Redesigning a nanobody against a tail assembly chaperone

The target, a tail assembly chaperone: MARLTLEQTHQELGIGSYVEKPIRYRDKNGNEAGGEVLILIASHDEIVKAPDVWKLKNKAELTIDQLKKALIFLTVYHEEGEKFFPTVEDTGRLSSEVIEALYKAADEVLDFSGKNSISNQTMSSGASSSSMELAEEQ

The starting nanobody (VHH): QVQLQESGGGLVQPGGSLRLSCAASGFDVSSYFLSWVRQAPGEGREWVSSIYISFNLTYYADSVKGRFTIARDNVKNTLYLLMDSLKSDDTAVYYCARAVSLDSPDSWGQGTQVTVSS

Backbone model:
Amino acid sequence: MARLTLEQTHQELGIGSYVEKPIRYRDKNGNEAGGEVLILIASHDEIVKAPDVWKLKNKAELTIDQLKKALIFLTVYHEEGEKFFPTVEDTGRLSSEVIEALYKAADEVLDFSGKNSISNQTMSSGASSSSMELAEEQ
Amino acid sequence: QVQLQESGGGLVQPGGSLRLSCAASGFDVSSYFLSWVRQAPGEGREWVSSIYISFNLTYYADSVKGRFTIARDNVKNTLYLLMDSLKSDDTAVYYCARAVSLDSPDSWGQGTQVTVSS
């Protein structure tokens, strides 16, 4: 394998580009509705800083709901450069079904859970566990 | 049923290292903060570290930052706390907890004793 560079790795990850995802939900009459959104491929720092949008004085008070909302606010777009939610508070204006659908779409693109990471499939059980096991042996 | 079981505590010298484990079952670990909290004798519980695995996000109290590492086993729903550069102030019972925010844990285990003494 060739030696990695920052610029090549950044480009290959597609950070700053968008992935189109379908969103489906039930309308007020119980019928299927939906459309498409763009998911921005965010960097590590953008993901880590996402909860800062709530401006919490004590970050230990961050809830799961606030974290999910911050992430979809950051990453879900109507058009390139145009966020789906104009403000983070607007994430509270839609149904739980739609919010969960948006979160799952973003997760699929950004692999938030690590379920599809190469580390999970070949390295993460071994590499992460080996690092911890080595520290344990001290 | 939510089950959290800590292990790996013990007696260690200052500057030493220790790894705590938490076996978690009975819930979807990706839907919660998984936390370590500790309680020293005569003190209230003190938050130590949390992970939100859906984003691989980690959080540390200032008193342990740079010395402790929270991690998970991707396969077994096992949470770890790797403690390095241990000090006498780290002596406590350590609890693994499930939470929807750090100030509202809703489940935790029996705890494991860590003692740092010369």
């Amino acid at each position: 394998m060739a030696r990695l560079t920052l610029e090549q790795t950044h480009q290959e990850l597609g950070i700053g580009s968008y992935v189109e995802k379908p969103i489906r939900y039930r309308d007020k009459n119980g019928n299927e509705a939906g459309g498409e959104v763009l998911i921005l491929i965010a960097s590590h720092d953008e993901i880590v800083k996402a909860p800062d949008v709530w401006k919490l004085k004590n970050k230990a008070e961050l809830t799961i709901d606030q974290l999910k909302k911050a992430l979809i606010f950051l990453t879900v777009y109507h058009e390139e450069g145009e966020k789906f939610f104009p403000t983070v508070e607007d994430t509270g204006r839609l149904s739980s079904e739609v919010i969960e659908a948006l979160y799952k779409a973003a997760d699929e693109v950004l692999d938030f859970s690590g379920k599809n990471s190469i580390s999970n499939q070949t390295m993460s059980s071994g590499a992460s566990s080996s690092s911890m096991e080595l520290a344990e042996e001290q | 049923q939510v089950q959290l079981q800590e292990s790996g505590g013990g007696l260690v010298q200052p500057g030493g290292s220790l790894r705590l484990s938490c076996a978690a079952s009975g819930f979807d670990v990706s839907s919660y903060f998984l936390s370590w909290v500790r309680q020293a004798p005569g003190e209230g519980r003190e938050w130590v570290s949390s992970i939100y695995i859906s984003f691989n996000l980690t959080y540390y109290a200032d008193s342990v930052k740079g010395r402790f590492t929270i991690a998970r086993d991707n396969v077994k729903n096992t949470l770890y706390l790797l403690m390095d550069s241990l000090k006498s102030d780290d002596t406590a019972v350590y609890y693994c907890a499930r939470a929807v925010s750090l100030d509202s844990p809703d489940s935790w285990g029996q705890g494991t004793q860590v003692t740092v003494s010369s």

The site is largely hydrophobic. In the starting model, binder Phe33 in CDR1 rests on target Leu62, Thr63 and Ile64, while CDR3 forms backbone hydrogen bonds with target Ala60 and Ile64. CDR2 covers a patch that includes target Val48, Leu67, Leu71, Tyr103 and Phe112, and the framework meets target Met132.

Nothing here is measured: every structure and outcome is a computed prediction. Numbering runs sequentially along each chain and follows no antibody scheme. All replacements are in the binder, and each variant is compared with the parent sequence, meaning the best design up to that point.

At a quick pass, phenylalanine 55 to glycine with leucine 102 to methionine seems to hurt predicted binding. In the parent, binder Phe55 lies among target Leu67, Leu71, Tyr103 and Phe112, and binder Leu102 meets target Ala60. Losing the ring may cost hydrophobic contact in this setting, but the variant has no reliable pose and the two effects cannot be separated.

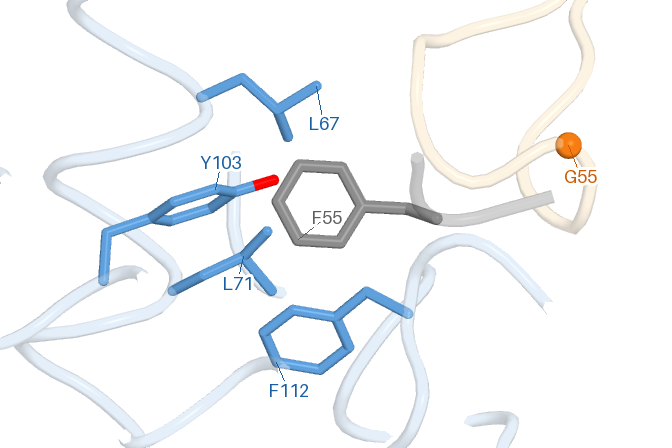
Phenylalanine 55 to glycine, overlaid on the parent pose, with the old side chain gray, the new residue orange, and target Leu67, Leu71, Tyr103 and Phe112 blue. Dashes in these pictures mark polar contacts in a single prediction; only those that persist from model to model count as bonds in the text.

In the event of tyrosine 32 to isoleucine plus phenylalanine 33 to tryptophan, affinity is expected to decrease. Binder Tyr32 only grazes target Ile64, whereas binder Phe33 sits against target Leu62, Thr63 and Ile64. The larger indole may fit poorly there, though the new contacts are uncertain.

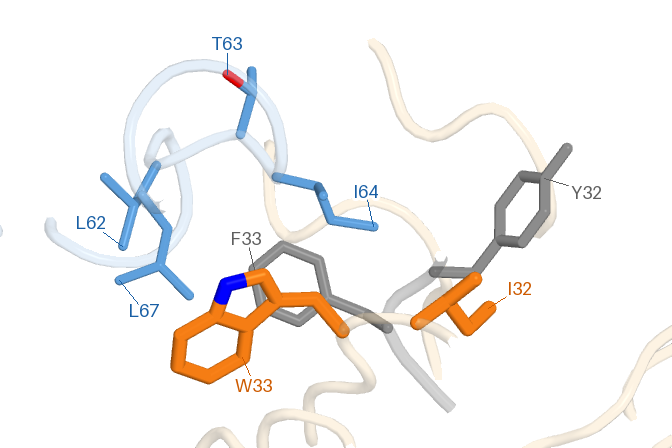
Phenylalanine 33 to tryptophan and tyrosine 32 to isoleucine, with target Leu62, Thr63, Ile64 and Leu67.

Provided phenylalanine 55 to tyrosine and serine 101 to tyrosine are present, the binder's modelled hold loosens. One replacement brings a hydroxyl to a mostly nonpolar patch, and the other puts a large ring where a small residue meets target Thr63. Either could be responsible, and no dependable pose settles it.

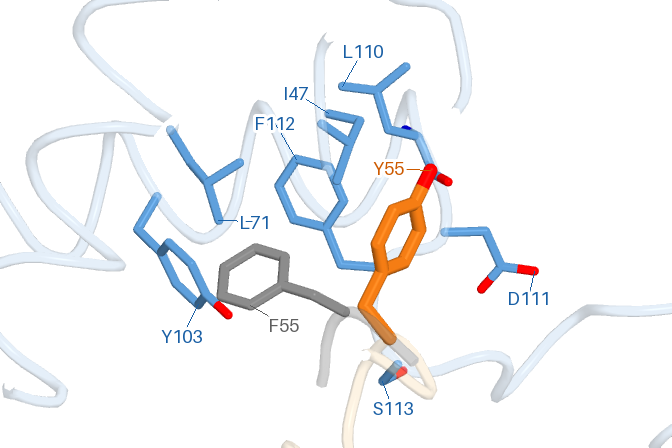
Phenylalanine 55 to tyrosine on the parent pose, with target Leu71, Tyr103 and Phe112.

On the matter of tyrosine 52 to proline with phenylalanine 55 to arginine, predicted binding suffers badly. Binder Tyr52 normally covers target Ile64 and Leu67, so CDR2 gives up two rings facing hydrophobic surface. The variant cannot be placed reliably, but proline may also distort the loop, and arginine is costly to bury.

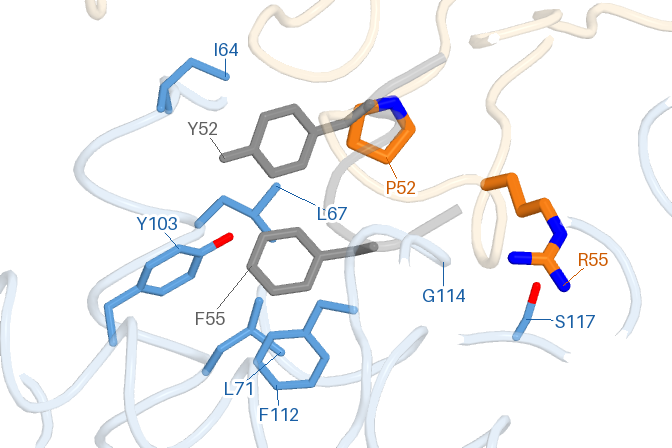
Tyrosine 52 to proline and phenylalanine 55 to arginine on the parent pose, with target Ile64, Leu67 and Phe112.

A quick pass on tyrosine 52 to serine with serine 101 to alanine predicts much weaker binding. The alanine merely removes a hydroxyl beside target Thr63, while the serine removes the whole ring from target Ile64 and Leu67. The ring is the likelier cause, although there is no trustworthy pose to check.

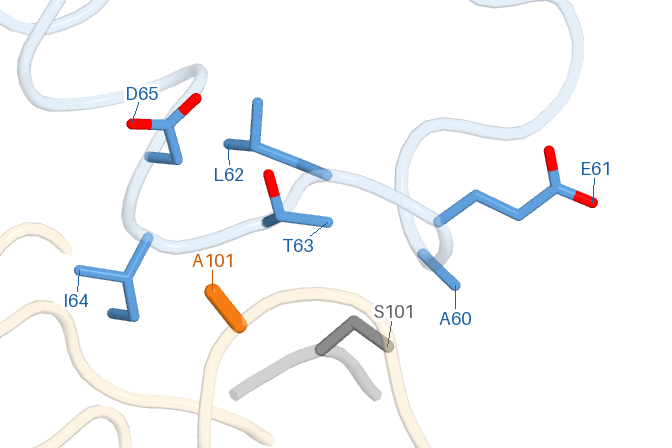
Serine 101 to alanine on the parent pose, with target Ala60 through Asp65.

With tyrosine 52 to arginine and valine 100 to isoleucine, expect affinity to decrease sharply. Binder Val100 bonds to target Ile64 through its backbone, which isoleucine could do too. The new geometry is unresolved, but suspicion falls on arginine, a flexible, charged substitute for a ring on aliphatic side chains.

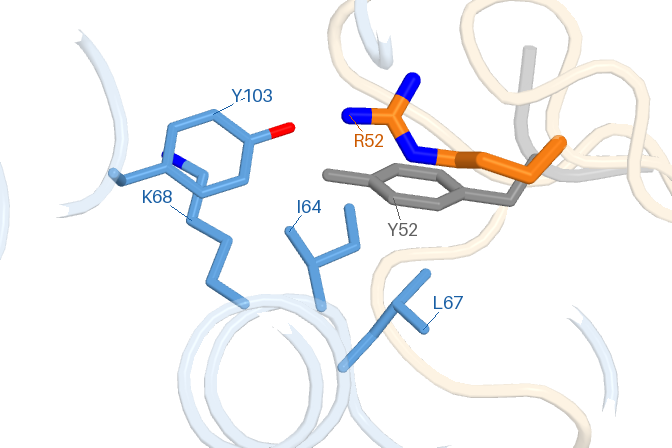
Tyrosine 52 to arginine, with target Ile64, Leu67, Lys68 and Tyr103.

Once serine 54 to arginine and leucine 57 to valine are present, the predicted hold loosens. In the parent, binder Ser54 shares a backbone hydrogen bond with target Ser113, and binder Leu57 reaches target Val48 and Leu67. Valine may fall short or arginine may crowd the loop; the model is too uncertain to say.

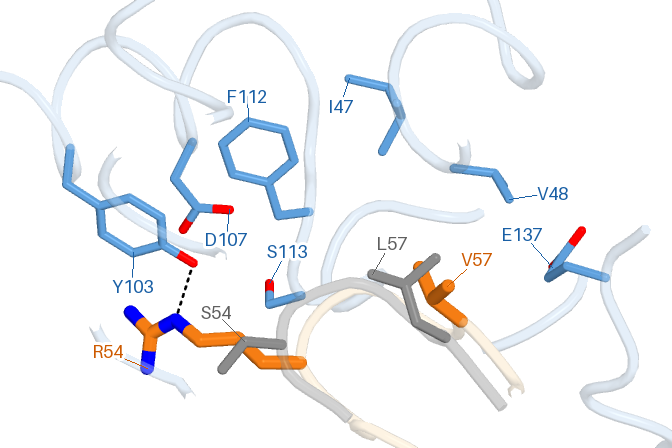
Serine 54 to arginine and leucine 57 to valine, with target Ile47, Val48, Phe112 and Ser113.

As for serine 54 to alanine with phenylalanine 55 to proline, computed binding suffers. These positions pair through their backbones with target Ser113 and Phe112. Proline lacks an amide hydrogen and restricts the backbone, so it could upset that pairing, though no clear pose emerges.

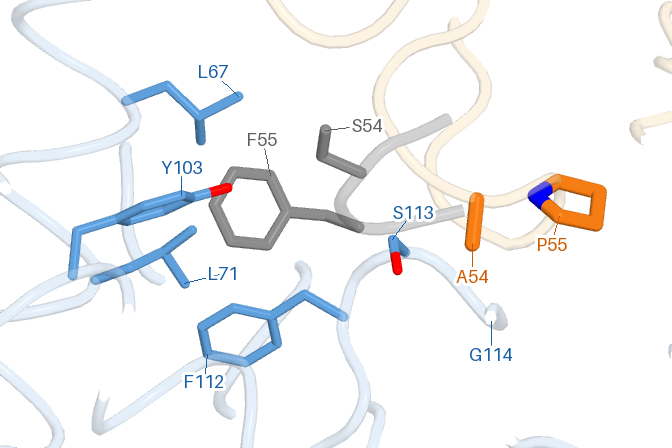
Serine 54 to alanine and phenylalanine 55 to proline on the parent pose, with target Tyr103, Phe112 and Ser113.

At a glance, leucine 34 to methionine with phenylalanine 55 to tryptophan seems to hurt modelled binding. Binder Leu34 has no lasting target contact, so any effect there is probably through the fold. Tryptophan may be too bulky for the space by target Leu71 and Phe112, but its placement is uncertain.

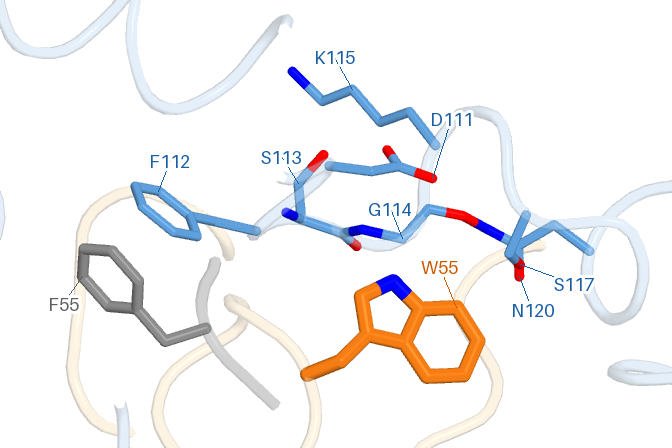
Phenylalanine 55 to tryptophan on the parent pose, with target Asp111 through Lys115.

In the event of tyrosine 52 to threonine plus phenylalanine 55 to glycine, predicted affinity falls steeply. The rings covering target Ile64, Leu67 and the neighbouring aromatic residues are both gone, and the binder finds no convincing pose. CDR2 plausibly has too little hydrophobic surface left.

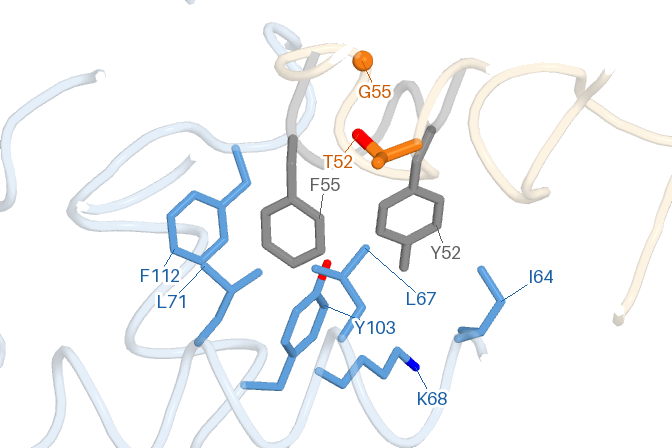
Tyrosine 52 to threonine and phenylalanine 55 to glycine on the parent pose, with target Ile64, Leu67, Tyr103 and Phe112.

Provided tyrosine 32 to isoleucine and tyrosine 59 to glycine are present, the hold is expected to loosen greatly. Binder Tyr32 is marginal to the interface, but binder Tyr59 leans on target Leu62. Glycine would forfeit that contact and could make the strand floppier, an inference with no firm pose behind it.

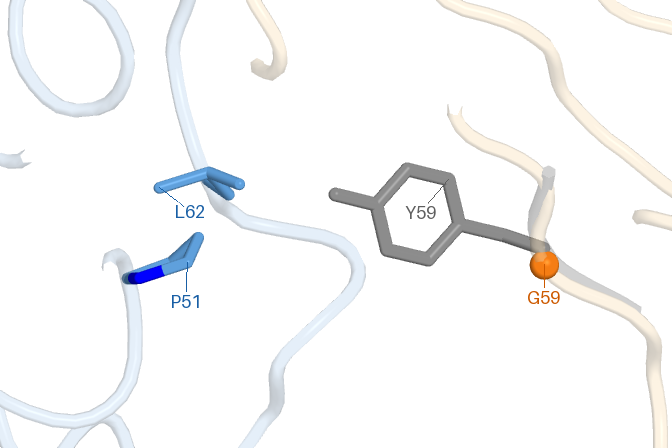
Tyrosine 59 to glycine on the parent pose, with target Pro51 and Leu62.

On the matter of serine 54 to phenylalanine with phenylalanine 55 to methionine, modelled binding suffers. The pair adds bulk near target Ser113 and offers target Tyr103 and Phe112 a flexible chain in place of a ring. The resulting contacts are unknown, but hydrophobicity alone appears insufficient.

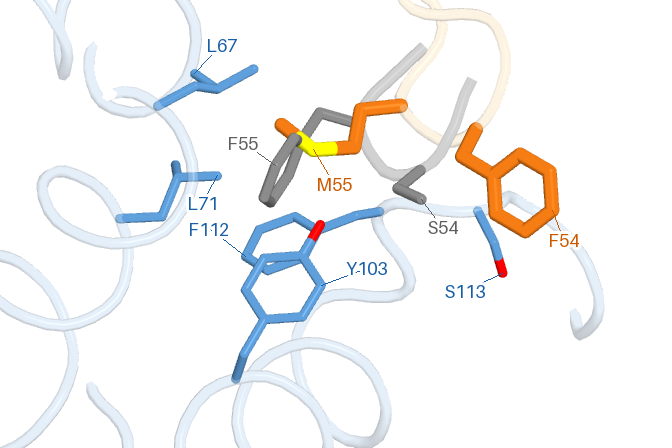
Serine 54 to phenylalanine and phenylalanine 55 to methionine, with target Tyr103, Phe112 and Ser113.

A quick pass on tyrosine 52 to lysine with phenylalanine 55 to leucine predicts weaker binding. Both original rings touch target Leu67. Leucine and the lysine's methylene groups might preserve some of that contact, which could explain a milder loss than in the earlier double replacements here, but the pose is again unreliable.

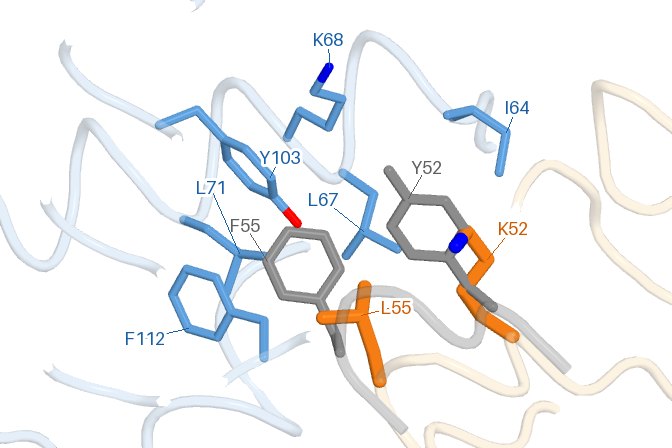
Tyrosine 52 to lysine and phenylalanine 55 to leucine, with target Ile64, Leu67, Lys68 and Phe112.

Given asparagine 56 to glycine and leucine 102 to methionine, affinity is expected to increase. Binder Leu102 contacts target Ala60, whereas the methionine spans target Ala60 and Leu62, with the backbone hydrogen bond moving to the latter. Binder position 56 stays peripheral, brushing target His44 and Val48 instead of Phe112.

The pose also shifts. Binder Phe33 gains target Leu67, binder Ile53 gains target Ser113, and binder Leu57 gains target Ile47. Meanwhile binder Ser54 loses its backbone bond, and binder Phe55 leaves target Leu67 and Leu71. Glycine may let CDR2 settle differently, but neither replacement can be credited alone, and the same methionine appears in an earlier losing pair. Both are carried into the new parent sequence.

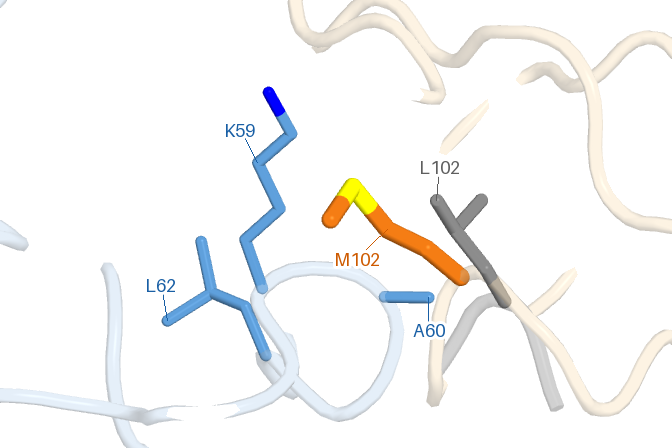
Leucine 102 to methionine, with target Lys59, Ala60 and Leu62.

With serine 31 to aspartate and tyrosine 52 to serine in place, the computed hold loosens. In this parent, binder Tyr52 covers target Ile64 and Leu67 and hydrogen bonds to target Tyr103; serine only skims the first two. Binder position 31 grazes target Ile64 either way. As the pose shifts, binder Phe55 moves onto target Ile64 and Leu67 and the backbone of binder Ser54 bonds to target Tyr103, apparently without making up the loss.

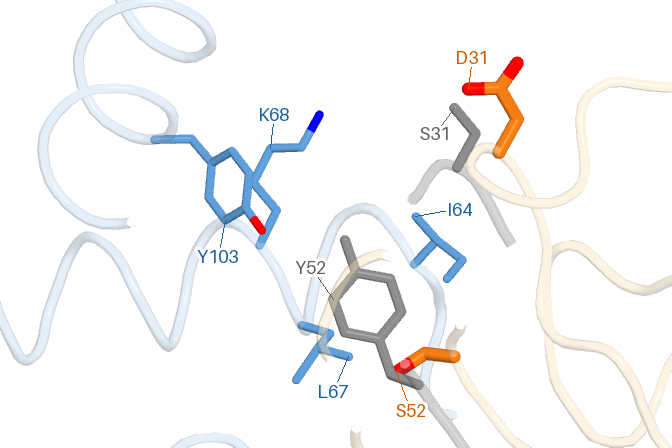
Tyrosine 52 to serine and serine 31 to aspartate, with target Ile64, Leu67, Lys68 and Tyr103.

As for serine 31 to aspartate with serine 101 to alanine, predicted binding improves. Binder Asp31 now brushes target Lys68 as well as Ile64, so charge attraction may contribute. Binder Ala101 keeps the serine's light contact with target Ala60 through Thr63, and a shift in pose separates binder Asp73 from target Met132. These contacts do not clearly explain the gain. Both replacements join the parent sequence.

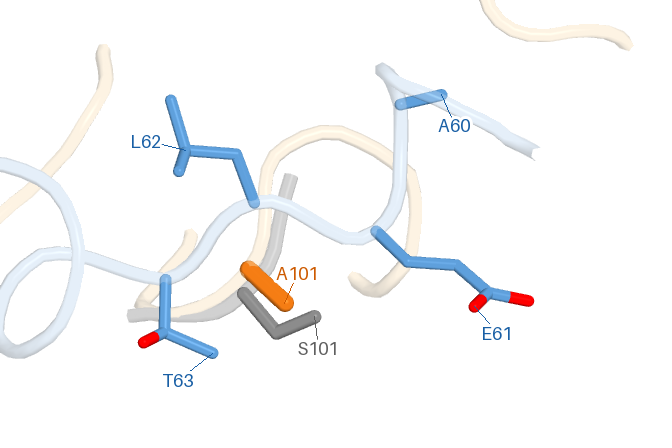
Serine 101 to alanine, with target Ala60, Glu61, Leu62 and Thr63.

At a quick pass, aspartate 28 to threonine with tyrosine 52 to threonine seems to hurt predicted binding severely. Binder position 28 has no stable contact before or after. In the shifted pose, binder Thr52 keeps target Leu67 but loses target Ile64 and the hydrogen bond to target Tyr103, suggesting that a short hydroxyl side chain cannot match tyrosine's reach.

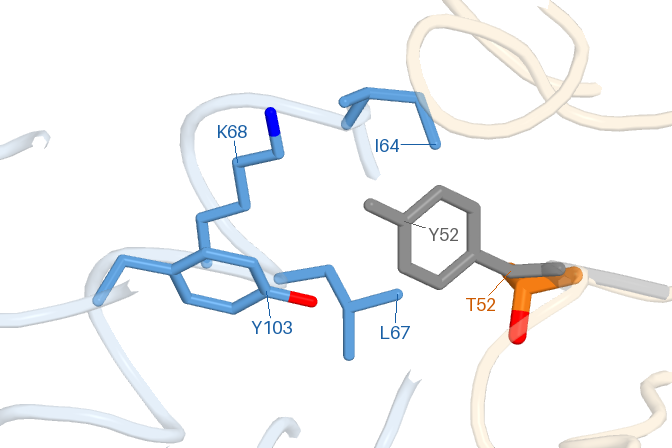
Tyrosine 52 to threonine, with target Ile64, Leu67, Lys68 and Tyr103.

In the event of valine 29 to serine plus phenylalanine 55 to glycine, modelled affinity increases. Binder position 29 makes no steady contact in either form. In this parent, binder Phe55 lies against target Leu110 and Asp111, away from its original patch, and the glycine just brushes target Ser113, Ser124 and Ser125. The pose shifts to seat binder Asp31 against target Ile64 and Lys68, though also near the like-charged target Glu100.

The same glycine features in two losing variants of the starting sequence. The ring may have become dispensable after leaving its patch, but the accompanying replacements differ too, and binder Ser29 could act by reshaping CDR1. Both replacements are kept.

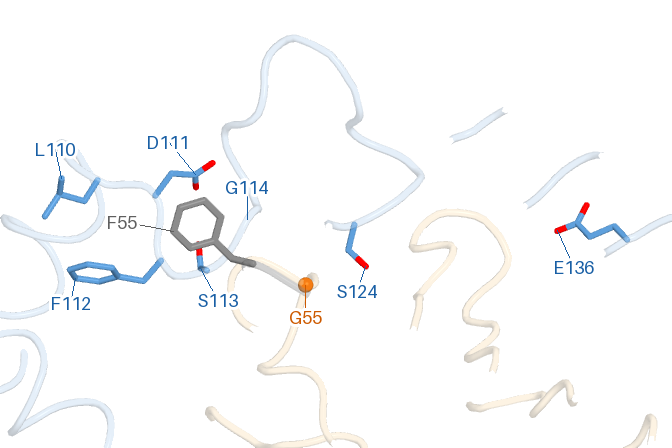
Phenylalanine 55 to glycine, with target Leu110, Asp111, Ser113 and Ser124.

That variant is the best design overall, predicted to bind far better than the start: QVQLQESGGGLVQPGGSLRLSCAASGFDSSDYFLSWVRQAPGEGREWVSSIYISGGLTYYADSVKGRFTIARDNVKNTLYLLMDSLKSDDTAVYYCARAVAMDSPDSWGQGTQVTVSS

It carries valine 29 to serine, serine 31 to aspartate, phenylalanine 55 to glycine, asparagine 56 to glycine, serine 101 to alanine and leucine 102 to methionine.

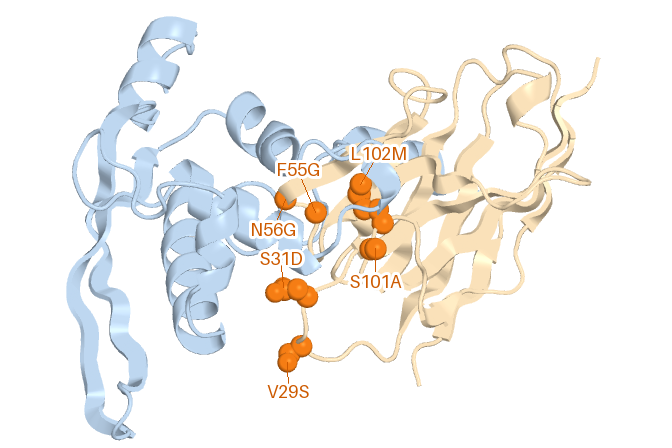
The whole final complex, with the target pale blue, the binder pale orange and the side chains that differ from the start as orange spheres.

For this target, the predictions favor aromatic cover over its Leu62, Ile64 and Leu67, supplied by binder Phe33 and Tyr52. The evidence is strongest for Tyr52, which also hydrogen bonds to target Tyr103: every variant replacing it fares worse, although each includes a second change. Alongside, the best model has aliphatic binder Leu57 on target Ile47, Val48 and Leu67, and aromatic binder Tyr59 on target Val48 and Pro51.

In CDR3, they favor backbone pairing with target Ala60, Leu62 and Ile64, with a small residue at binder 101 and a flexible hydrophobic methionine at 102. Around this core, binder Asp31 and Asp62 form salt bridges with target Lys68 and Lys59 respectively. Elsewhere, binder Lys76 pairs with target Glu136, and binder Ala71, Tyr80 and Leu82 gather around target Met132, though no variant tests the framework contacts.

The predictions argue against short, charged or proline residues at binder 52 and, more tentatively, against extra bulk at 33, 54 or 101 and trimming at 57 or 59. They favor glycine at 55 and 56 in the company of the other retained replacements, so a choice at 55 should be judged in the sequence and pose where it will be used.